Student: A tryptophan stands out at this site, one of a pair flanking an arginine on a strand. The target is an RNA pyrophosphohydrolase from Alphaproteobacteria, and the binder is a nanobody.

Target: MIAAADSPPKGYRLGAGVMVVNGAGLAFVAERSDAPGAWQMPQGGLSHGESPEEAAYRELEEETGITSVERLAEVPGWLTYDFPAEVAAGRWKGKWRGQSQRWFLARFTGPEDEIDLGKADAEFRDWRWVDVGIVPDLIIAWKQPLYHTVVQHFLPIIRTVTDSPSAHS

Starting nanobody: QVQLQESGGGLVQSGGSLRLSCAASRNIISGAIMGWYRQAPGNQRELVASIFSRGDISYVDSVKGRFTISRDIAENTVYLQMNSLNPEDTAVYYCKGVLLGSRTADAYWGKGTQVTVSS

Structure prediction before any mutation:
């Protein structure tokens, strides 16, 4: 678990992500092209002048083709984690200590054929709907505390929207 | 049905080493995401290390350089070699396996093994 902060700390790459659930309360996860066998939820960095919410849904569409969603909630505040030293030095050349992200919850309302991971250079190579409870088990170790925080925050909300009689009848 | 059984825990002095084993009752290791978790009294259960279905490995920072996760597919076993132990490593250690199917995932927990590091 990690604590949320009112503002992102200095030295962290700003980003946003989205947990997408379907009508059965299952979460969307996708297999990383750069790390086959590891899965994650859609996420990415903020562009210049972009709000976290704009970034989250832009990244969702860019990475997965998903646009048909009902936007439900957000985790209040910034969730921050450090990169391992080799990731910071390699990928980011020491520019960033880690990431600081805003996280959003959305319900998928479209047909499954809307999901399109794209062509070569795609972020993801496959996708699944899975039980929300196992989502943190699928992510690389140093991101898992963030994923536990996101799941813990959204799980009560997910239960509310999937227990509605109109959602099932 | 898959059962996971941990072994190798015990009492060890600070600076010492232990090797934990996690034996699966069925041949699942090559297809599963396998992880070691630990839970100290009063804390939430935390991931320590993972080995993914295609062999990629990741660790939390607190154990990097001291702990090594590995697997032996032929023996249907996952290991955690723990070196340079300190009292903060005292916890119950659990093995977990996750198999992703075409629609849902199955998760399996071991019963845990106690590791106690004395000063």
């Amino acid at each position: 678990m990690i604590a949320a902060a009112d503002s992102p700390p200095k030295g962290y790459r700003l980003g946003a992500g989205v947990m997408v659930v379907n009508g059965a309360g299952l979460a969307f996860v996708a297999e990383r092209s750069d790390a086959p066998g590891a899965w994650q939820m859609p996420q990415g960095g903020l562009s210049h002048g972009e709000s976290p919410e704009e970034a989250a849904y832009r990244e969702l569409e860019e990475e997965t083709g998903i646009t048909s969603v009902e936007r439900l909630a957000e985790v209040p505040g910034w969730l921050t984690y450090d990169f391992p030293a080799e990731v910071a030095a390699g990928r980011w050349k020491g520019k960033w200590r880690g990431q600081s992200q805003r996280w959003f919850l959305a319900r998928f309302t479209g047909p499954e054929d809307e999901i399109d991971l794209g062509k070569a250079d795609a972020e993801f190579r496959d996708w699944r709907w899975v039980d929300v409870g196992i989502v943190p088990d699928l992510i690389i170790a140093w991101k898992q505390p963030l994923y536990h925080t996101v799941v813990q925050h959204f799980l009560p909300i997910i239960r509310t929207v999937t227990d509605s009689p109109s959602a099932h009848s | 049905q898959v059962q996971l059984q941990e072994s190798g825990g015990g009492l060890v002095q600070s600076g010492g080493s232990l090797r934990l084993s996690c034996a699966a009752s069925r041949n699942i290791i090559s297809g599963a995401i396998m992880g070691w978790y630990r839970q100290a009294p009063g804390n939430q259960r935390e991931l320590v290390a993972s080995i993914f279905s295609r062999g990629d490995i990741s660790y939390v920072d607190s154990v990097k350089g001291r702990f090594t996760i590995s697997r032996d597919i032929a023996e249907n076993t996952v290991y955690l070699q723990m070196n340079s132990l300190n009292p903060e490593d005292t916890a119950v250690y659990y093995c977990k396996g996750v198999l992703l199917g075409s629609r849902t995932a199955d998760a399996y927990w071991g019963k845990g093994t106690q590791v106690t590091v004395s000063s």

How should I read each step?

Tutor: Every structure and change in binding is a model's prediction, not a measurement. Each step makes replacements in the template, the best nanobody so far, and is compared with it. Numbering is sequential along each chain, not by an antibody scheme.

Student: What does Ser102Arg do? This CDR3 serine just grazes target Arg128.

Tutor: It is predicted to boost binding greatly, and becomes the template. The arginine forms a salt bridge with target Asp126, which apparently outweighs the nearby like charge of Arg128.

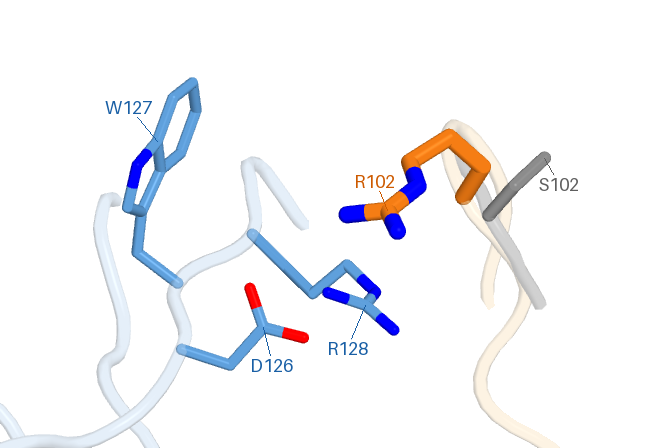
Ser102Arg beside target Asp126, Trp127 and Arg128, with the old side chain gray, the new orange and the target blue. Throughout, dashed lines are the polar contacts of just the one model drawn; a bond that most other predictions lack is treated as absent in the text.

Student: And Leu100Lys? That CDR3 leucine rests against target Trp39 and Leu138.

Tutor: Computed binding goes down sharply. No reliable pose emerges, but a charge probably suits this hydrophobic patch poorly.

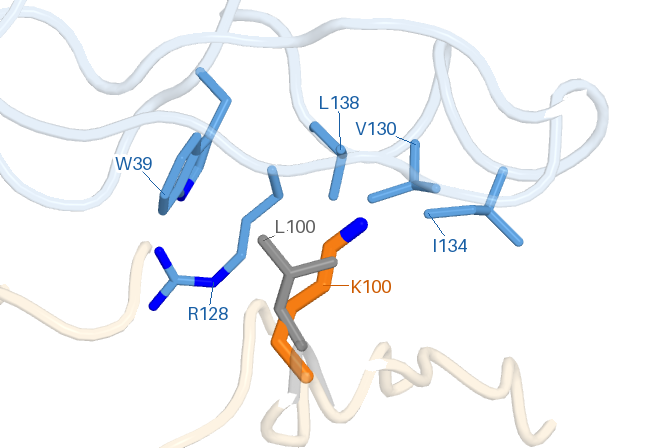
Leu100Lys, overlaid on the earlier pose, near target Trp39, Val130 and Leu138.

Student: In CDR2, Phe52 covers target Gly37, Ala38, Ile139 and Ile140. What about Phe52Asp?

Tutor: It ranks far lower. Its placement is uncertain, though a small, charged side chain presumably cannot replace a ring on this nonpolar surface.

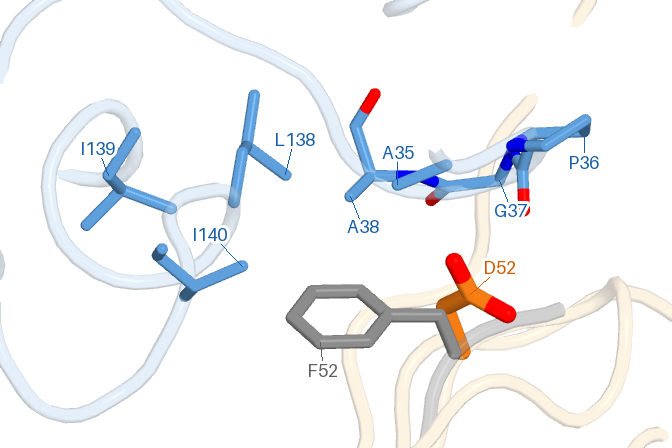
Phe52Asp, overlaid on the earlier pose, near target Gly37, Ala38, Ile139 and Ile140.

Student: How does Arg102Thr fare, replacing the partner of target Asp126?

Tutor: It is expected to be a much weaker binder. Threonine only brushes target Arg128, and the lost salt bridge is the likely cause.

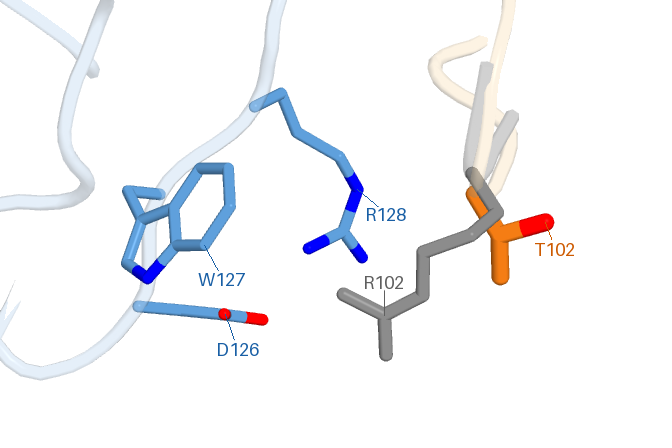
Arg102Thr beside target Asp126, Trp127 and Arg128.

Student: What about Ala105Thr in CDR3, where alanine touches target Val130 and Ile134?

Tutor: It ranks higher and becomes the template. Threonine lies against target Ile134 and Asp131, and its hydrogen bond to the Asp131 backbone plausibly helps. Binder Arg102 also gains hydrogen bonds to the backbone of target Trp127 and Trp129, while binder Tyr37 loses its bond to target Gln144.

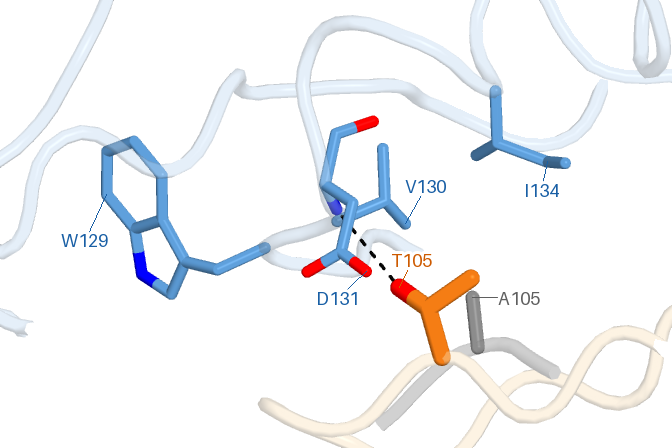
Ala105Thr beside target Val130, Asp131 and Ile134.

Student: The backbone of binder Gly101 hydrogen-bonds to target Arg128. What follows from Gly101Trp?

Tutor: It is predicted to diminish binding greatly. Tryptophan merely skims target Arg128 and Trp129, and that hydrogen bond disappears, as does the one from binder Thr105. The bulk may unsettle CDR3.

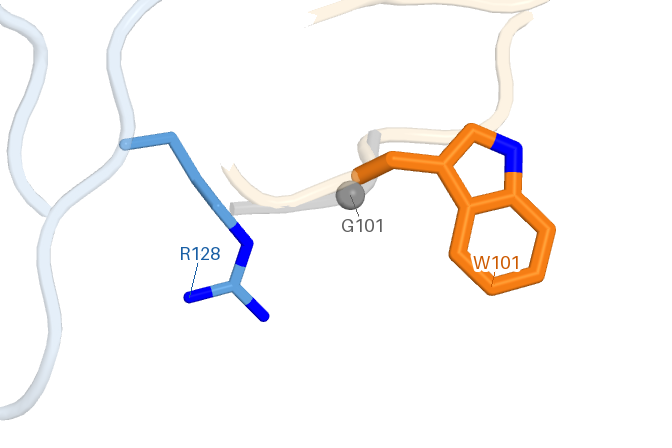
Gly101Trp beside target Arg128.

Student: And Arg102His with Arg103Met? The first arginine holds the target's Asp126 strand; the second pairs with target Glu112 and leans on Trp129.

Tutor: That design is far less likely to bind, by the model. Histidine hardly reaches target Arg128, and methionine finds no lasting contact. Losing both salt bridges probably matters, but their shares cannot be separated.

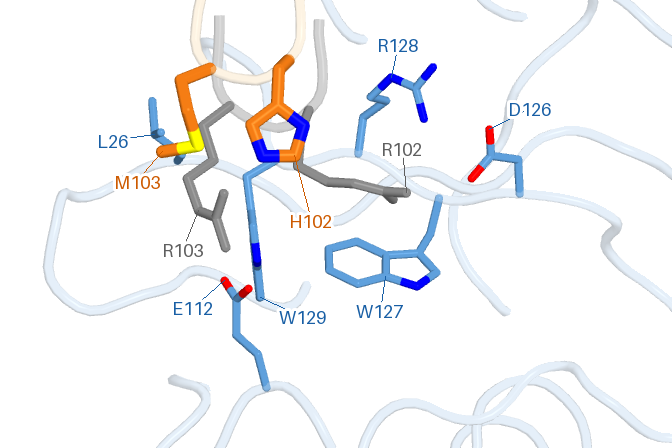
Arg102His and Arg103Met near target Glu112, Asp126 and Trp129.

Student: What of Ile57Thr, at a CDR2 position without a steady target contact?

Tutor: Computed binding is about unchanged, so the template stays. Threonine finds no partner either, which probably explains it.

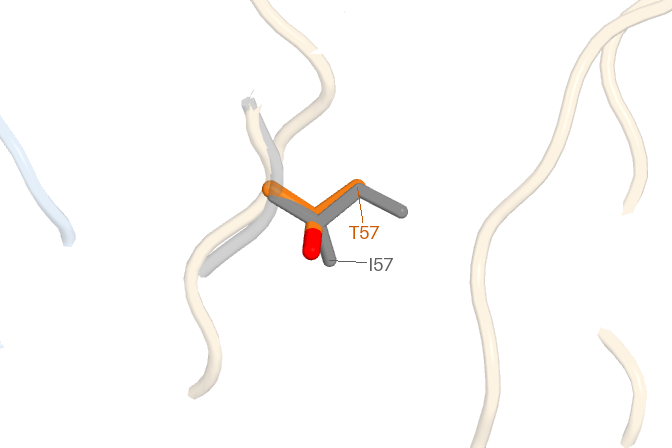
Ile57Thr, with no target residue close enough to draw.

Student: How about Ile33Val with Arg103Tyr? The CDR1 isoleucine touches target Leu138, and the arginine meets target Glu112 and Trp129.

Tutor: Computed binding goes up, and both replacements enter the template. Valine still touches Leu138, while tyrosine lies against Glu112 and Trp129 and hydrogen-bonds to the glutamate. The ring may fit better there, but neither replacement can take sole credit.

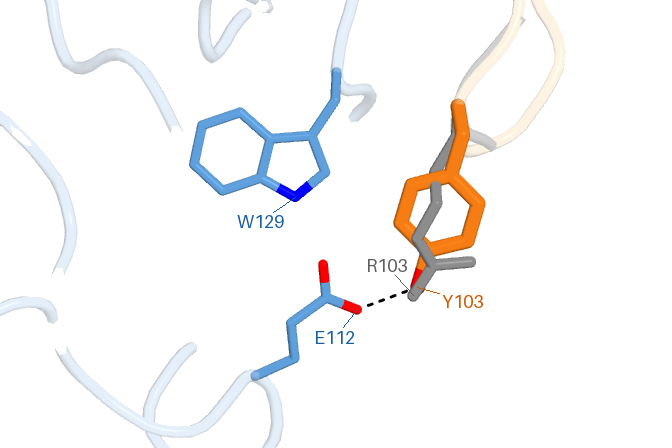
Arg103Tyr beside target Glu112 and Trp129.

Student: What does Phe52His do, where the ring spans target Gly37, Ala38, Ile139 and Ile140?

Tutor: It ranks far lower. Histidine keeps Gly37 and Ala38 but loses both isoleucines, and binder Val33 loses target Leu138. This ring seems too small or polar to span the patch.

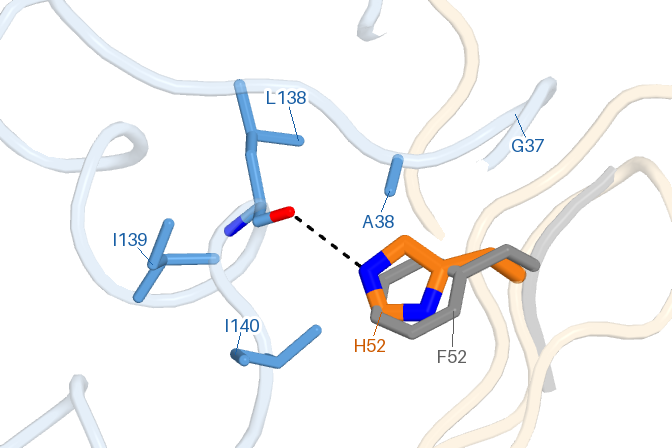
Phe52His near target Gly37, Ala38, Ile139 and Ile140.

Student: And Asp56Gly? This CDR2 aspartate grazes target Ala35 and Pro36.

Tutor: It ranks about level and is not kept. Glycine brushes Pro36, and nearby contacts shuffle, suggesting the aspartate contributes little.

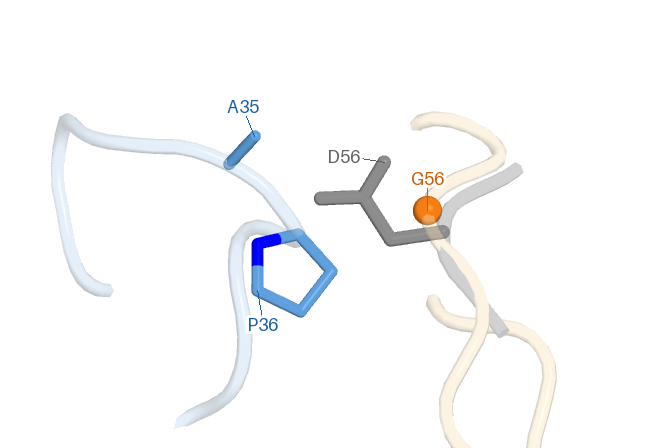
Asp56Gly beside target Ala35 and Pro36.

Student: Binder Arg54, in CDR2, rests on target Pro36 near the like-charged Arg125. What about Arg54Lys?

Tutor: Predicted binding hardly moves, and the template stands. Lysine keeps the Pro36 contact, so either long side chain appears adequate.

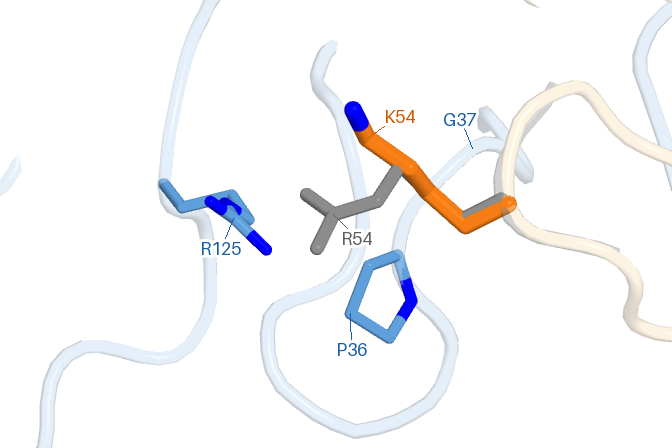
Arg54Lys near target Pro36, Gly37 and Arg125.

Student: What about Asp56Glu with Leu100Ile? The aspartate skims target Ala35 and Pro36; the leucine now sits among target Trp39, Arg128, Val130 and Leu138.

Tutor: The pair ranks about the same and is not carried forward. Glutamate settles against Ala35, and isoleucine keeps the leucine's partners, probably because it is similarly sized and hydrophobic.

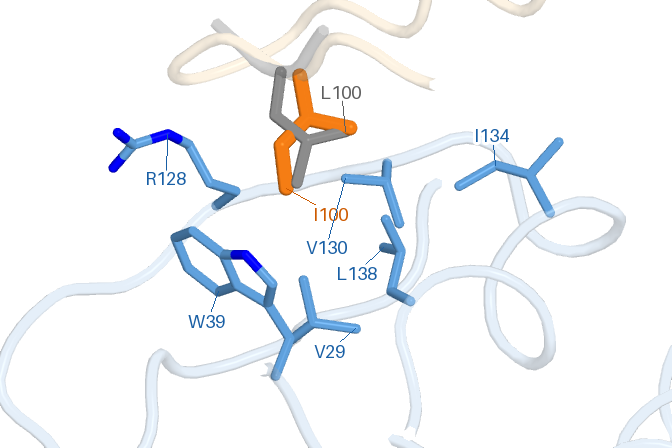
Leu100Ile among target Trp39, Arg128, Val130 and Leu138.

Student: And Phe52Trp, over target Gly37, Ala38, Ile139 and Ile140?

Tutor: It is expected to be a much weaker binder. Yet tryptophan keeps those partners and adds target Leu138, including a hydrogen bond to its backbone. The contacts do not explain this result.

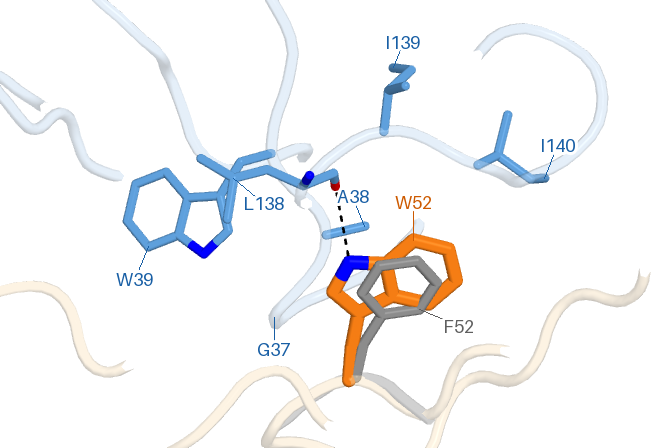
Phe52Trp near target Gly37, Ala38, Leu138, Ile139 and Ile140.

Student: How do Arg102Ile and Thr104Leu fare together? The arginine bridges to target Asp126, while the CDR3 threonine grazes target Trp129.

Tutor: Computed binding goes down steeply. There is no trustworthy pose to inspect; losing the arginine is a likely cause, though the leucine may contribute.

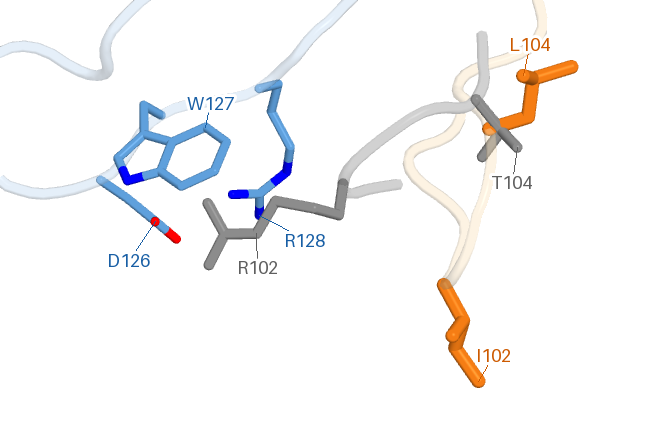
Arg102Ile and Thr104Leu, overlaid on the earlier pose, near target Asp126, Trp127 and Arg128.

Student: And Arg102Ser with Tyr103Gly? The arginine holds the target's Asp126 strand, and the tyrosine meets target Glu112 and Trp129.

Tutor: Together they are predicted to diminish binding greatly. Serine only brushes target Arg128, glycine has no stable partner, and some hydrophobic contacts elsewhere disappear. CDR3 probably loses much of its grip on the strand.

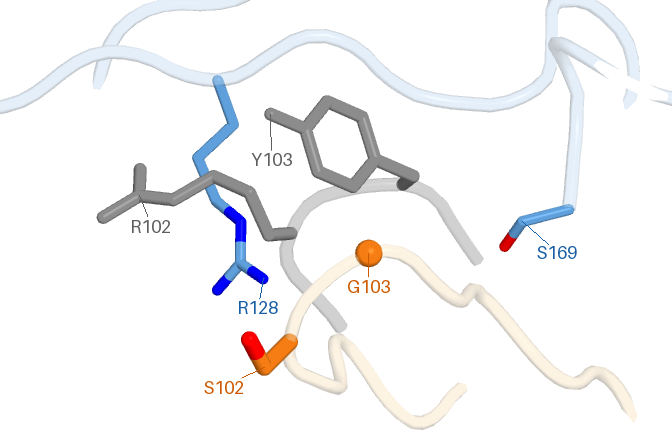
Arg102Ser and Tyr103Gly near target Arg128 and Ser169, with the old binder overlaid on the new pose.

Student: What does Arg102Thr do in this template, where arginine bonds to target Asp126, Trp127 and Trp129?

Tutor: It again ranks far lower. Threonine scarcely reaches target Arg128 and Trp129, and the replacements kept since apparently cannot make up for the arginine's bonds.

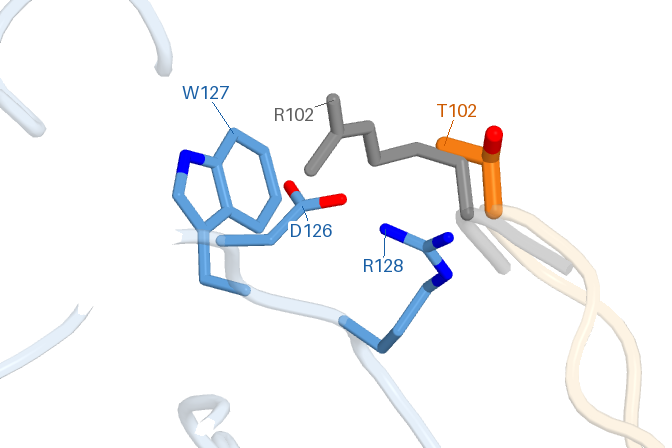
Arg102Thr beside target Asp126, Trp127 and Arg128.

Student: Which design is best overall?

Tutor: The one carrying Ile33Val, Ser102Arg, Arg103Tyr and Ala105Thr. It ranks far higher than the start, and its interface is predicted with confidence.

Final nanobody: QVQLQESGGGLVQSGGSLRLSCAASRNIISGAVMGWYRQAPGNQRELVASIFSRGDISYVDSVKGRFTISRDIAENTVYLQMNSLNPEDTAVYYCKGVLLGRYTTDAYWGKGTQVTVSS

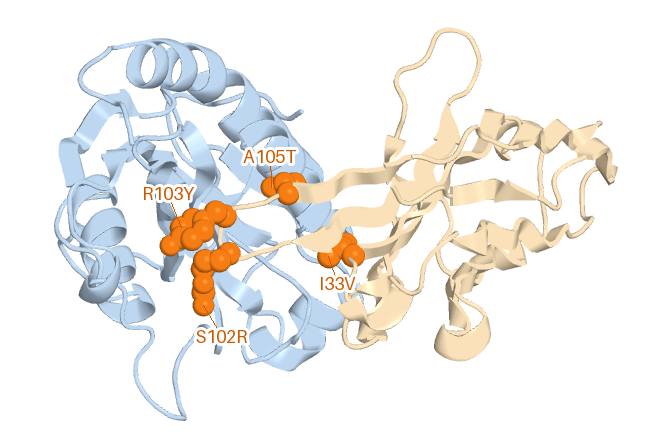
The final complex, with the target pale blue, the binder pale orange and the changed side chains as orange spheres.

Student: So what does this target want from a binder?

Tutor: The predictions favor a CDR3 that follows the target's strand, with arginine at binder position 102 reaching target Asp126, glycine at 101, and threonine at 105 bonding to the backbone of target Asp131. Binder Tyr103, against target Glu112 and Trp129, is favored in combination with binder Val33.

They also favor hydrophobic anchors: leucine, or probably isoleucine, at binder position 100 against target Trp39 and Leu138, and phenylalanine at 52 over target Ile139 and Ile140. Binder Lys96 and Lys64 form salt bridges with target Asp137 and Glu86, though no step tests them. Binder positions 54, 56 and 57 tolerate the replacements tried.

By the model, the things to avoid in the binder are giving up Arg102, lysine at 100, tryptophan at 101, and aspartate, histidine or tryptophan at 52, even when the new side chain adds contacts.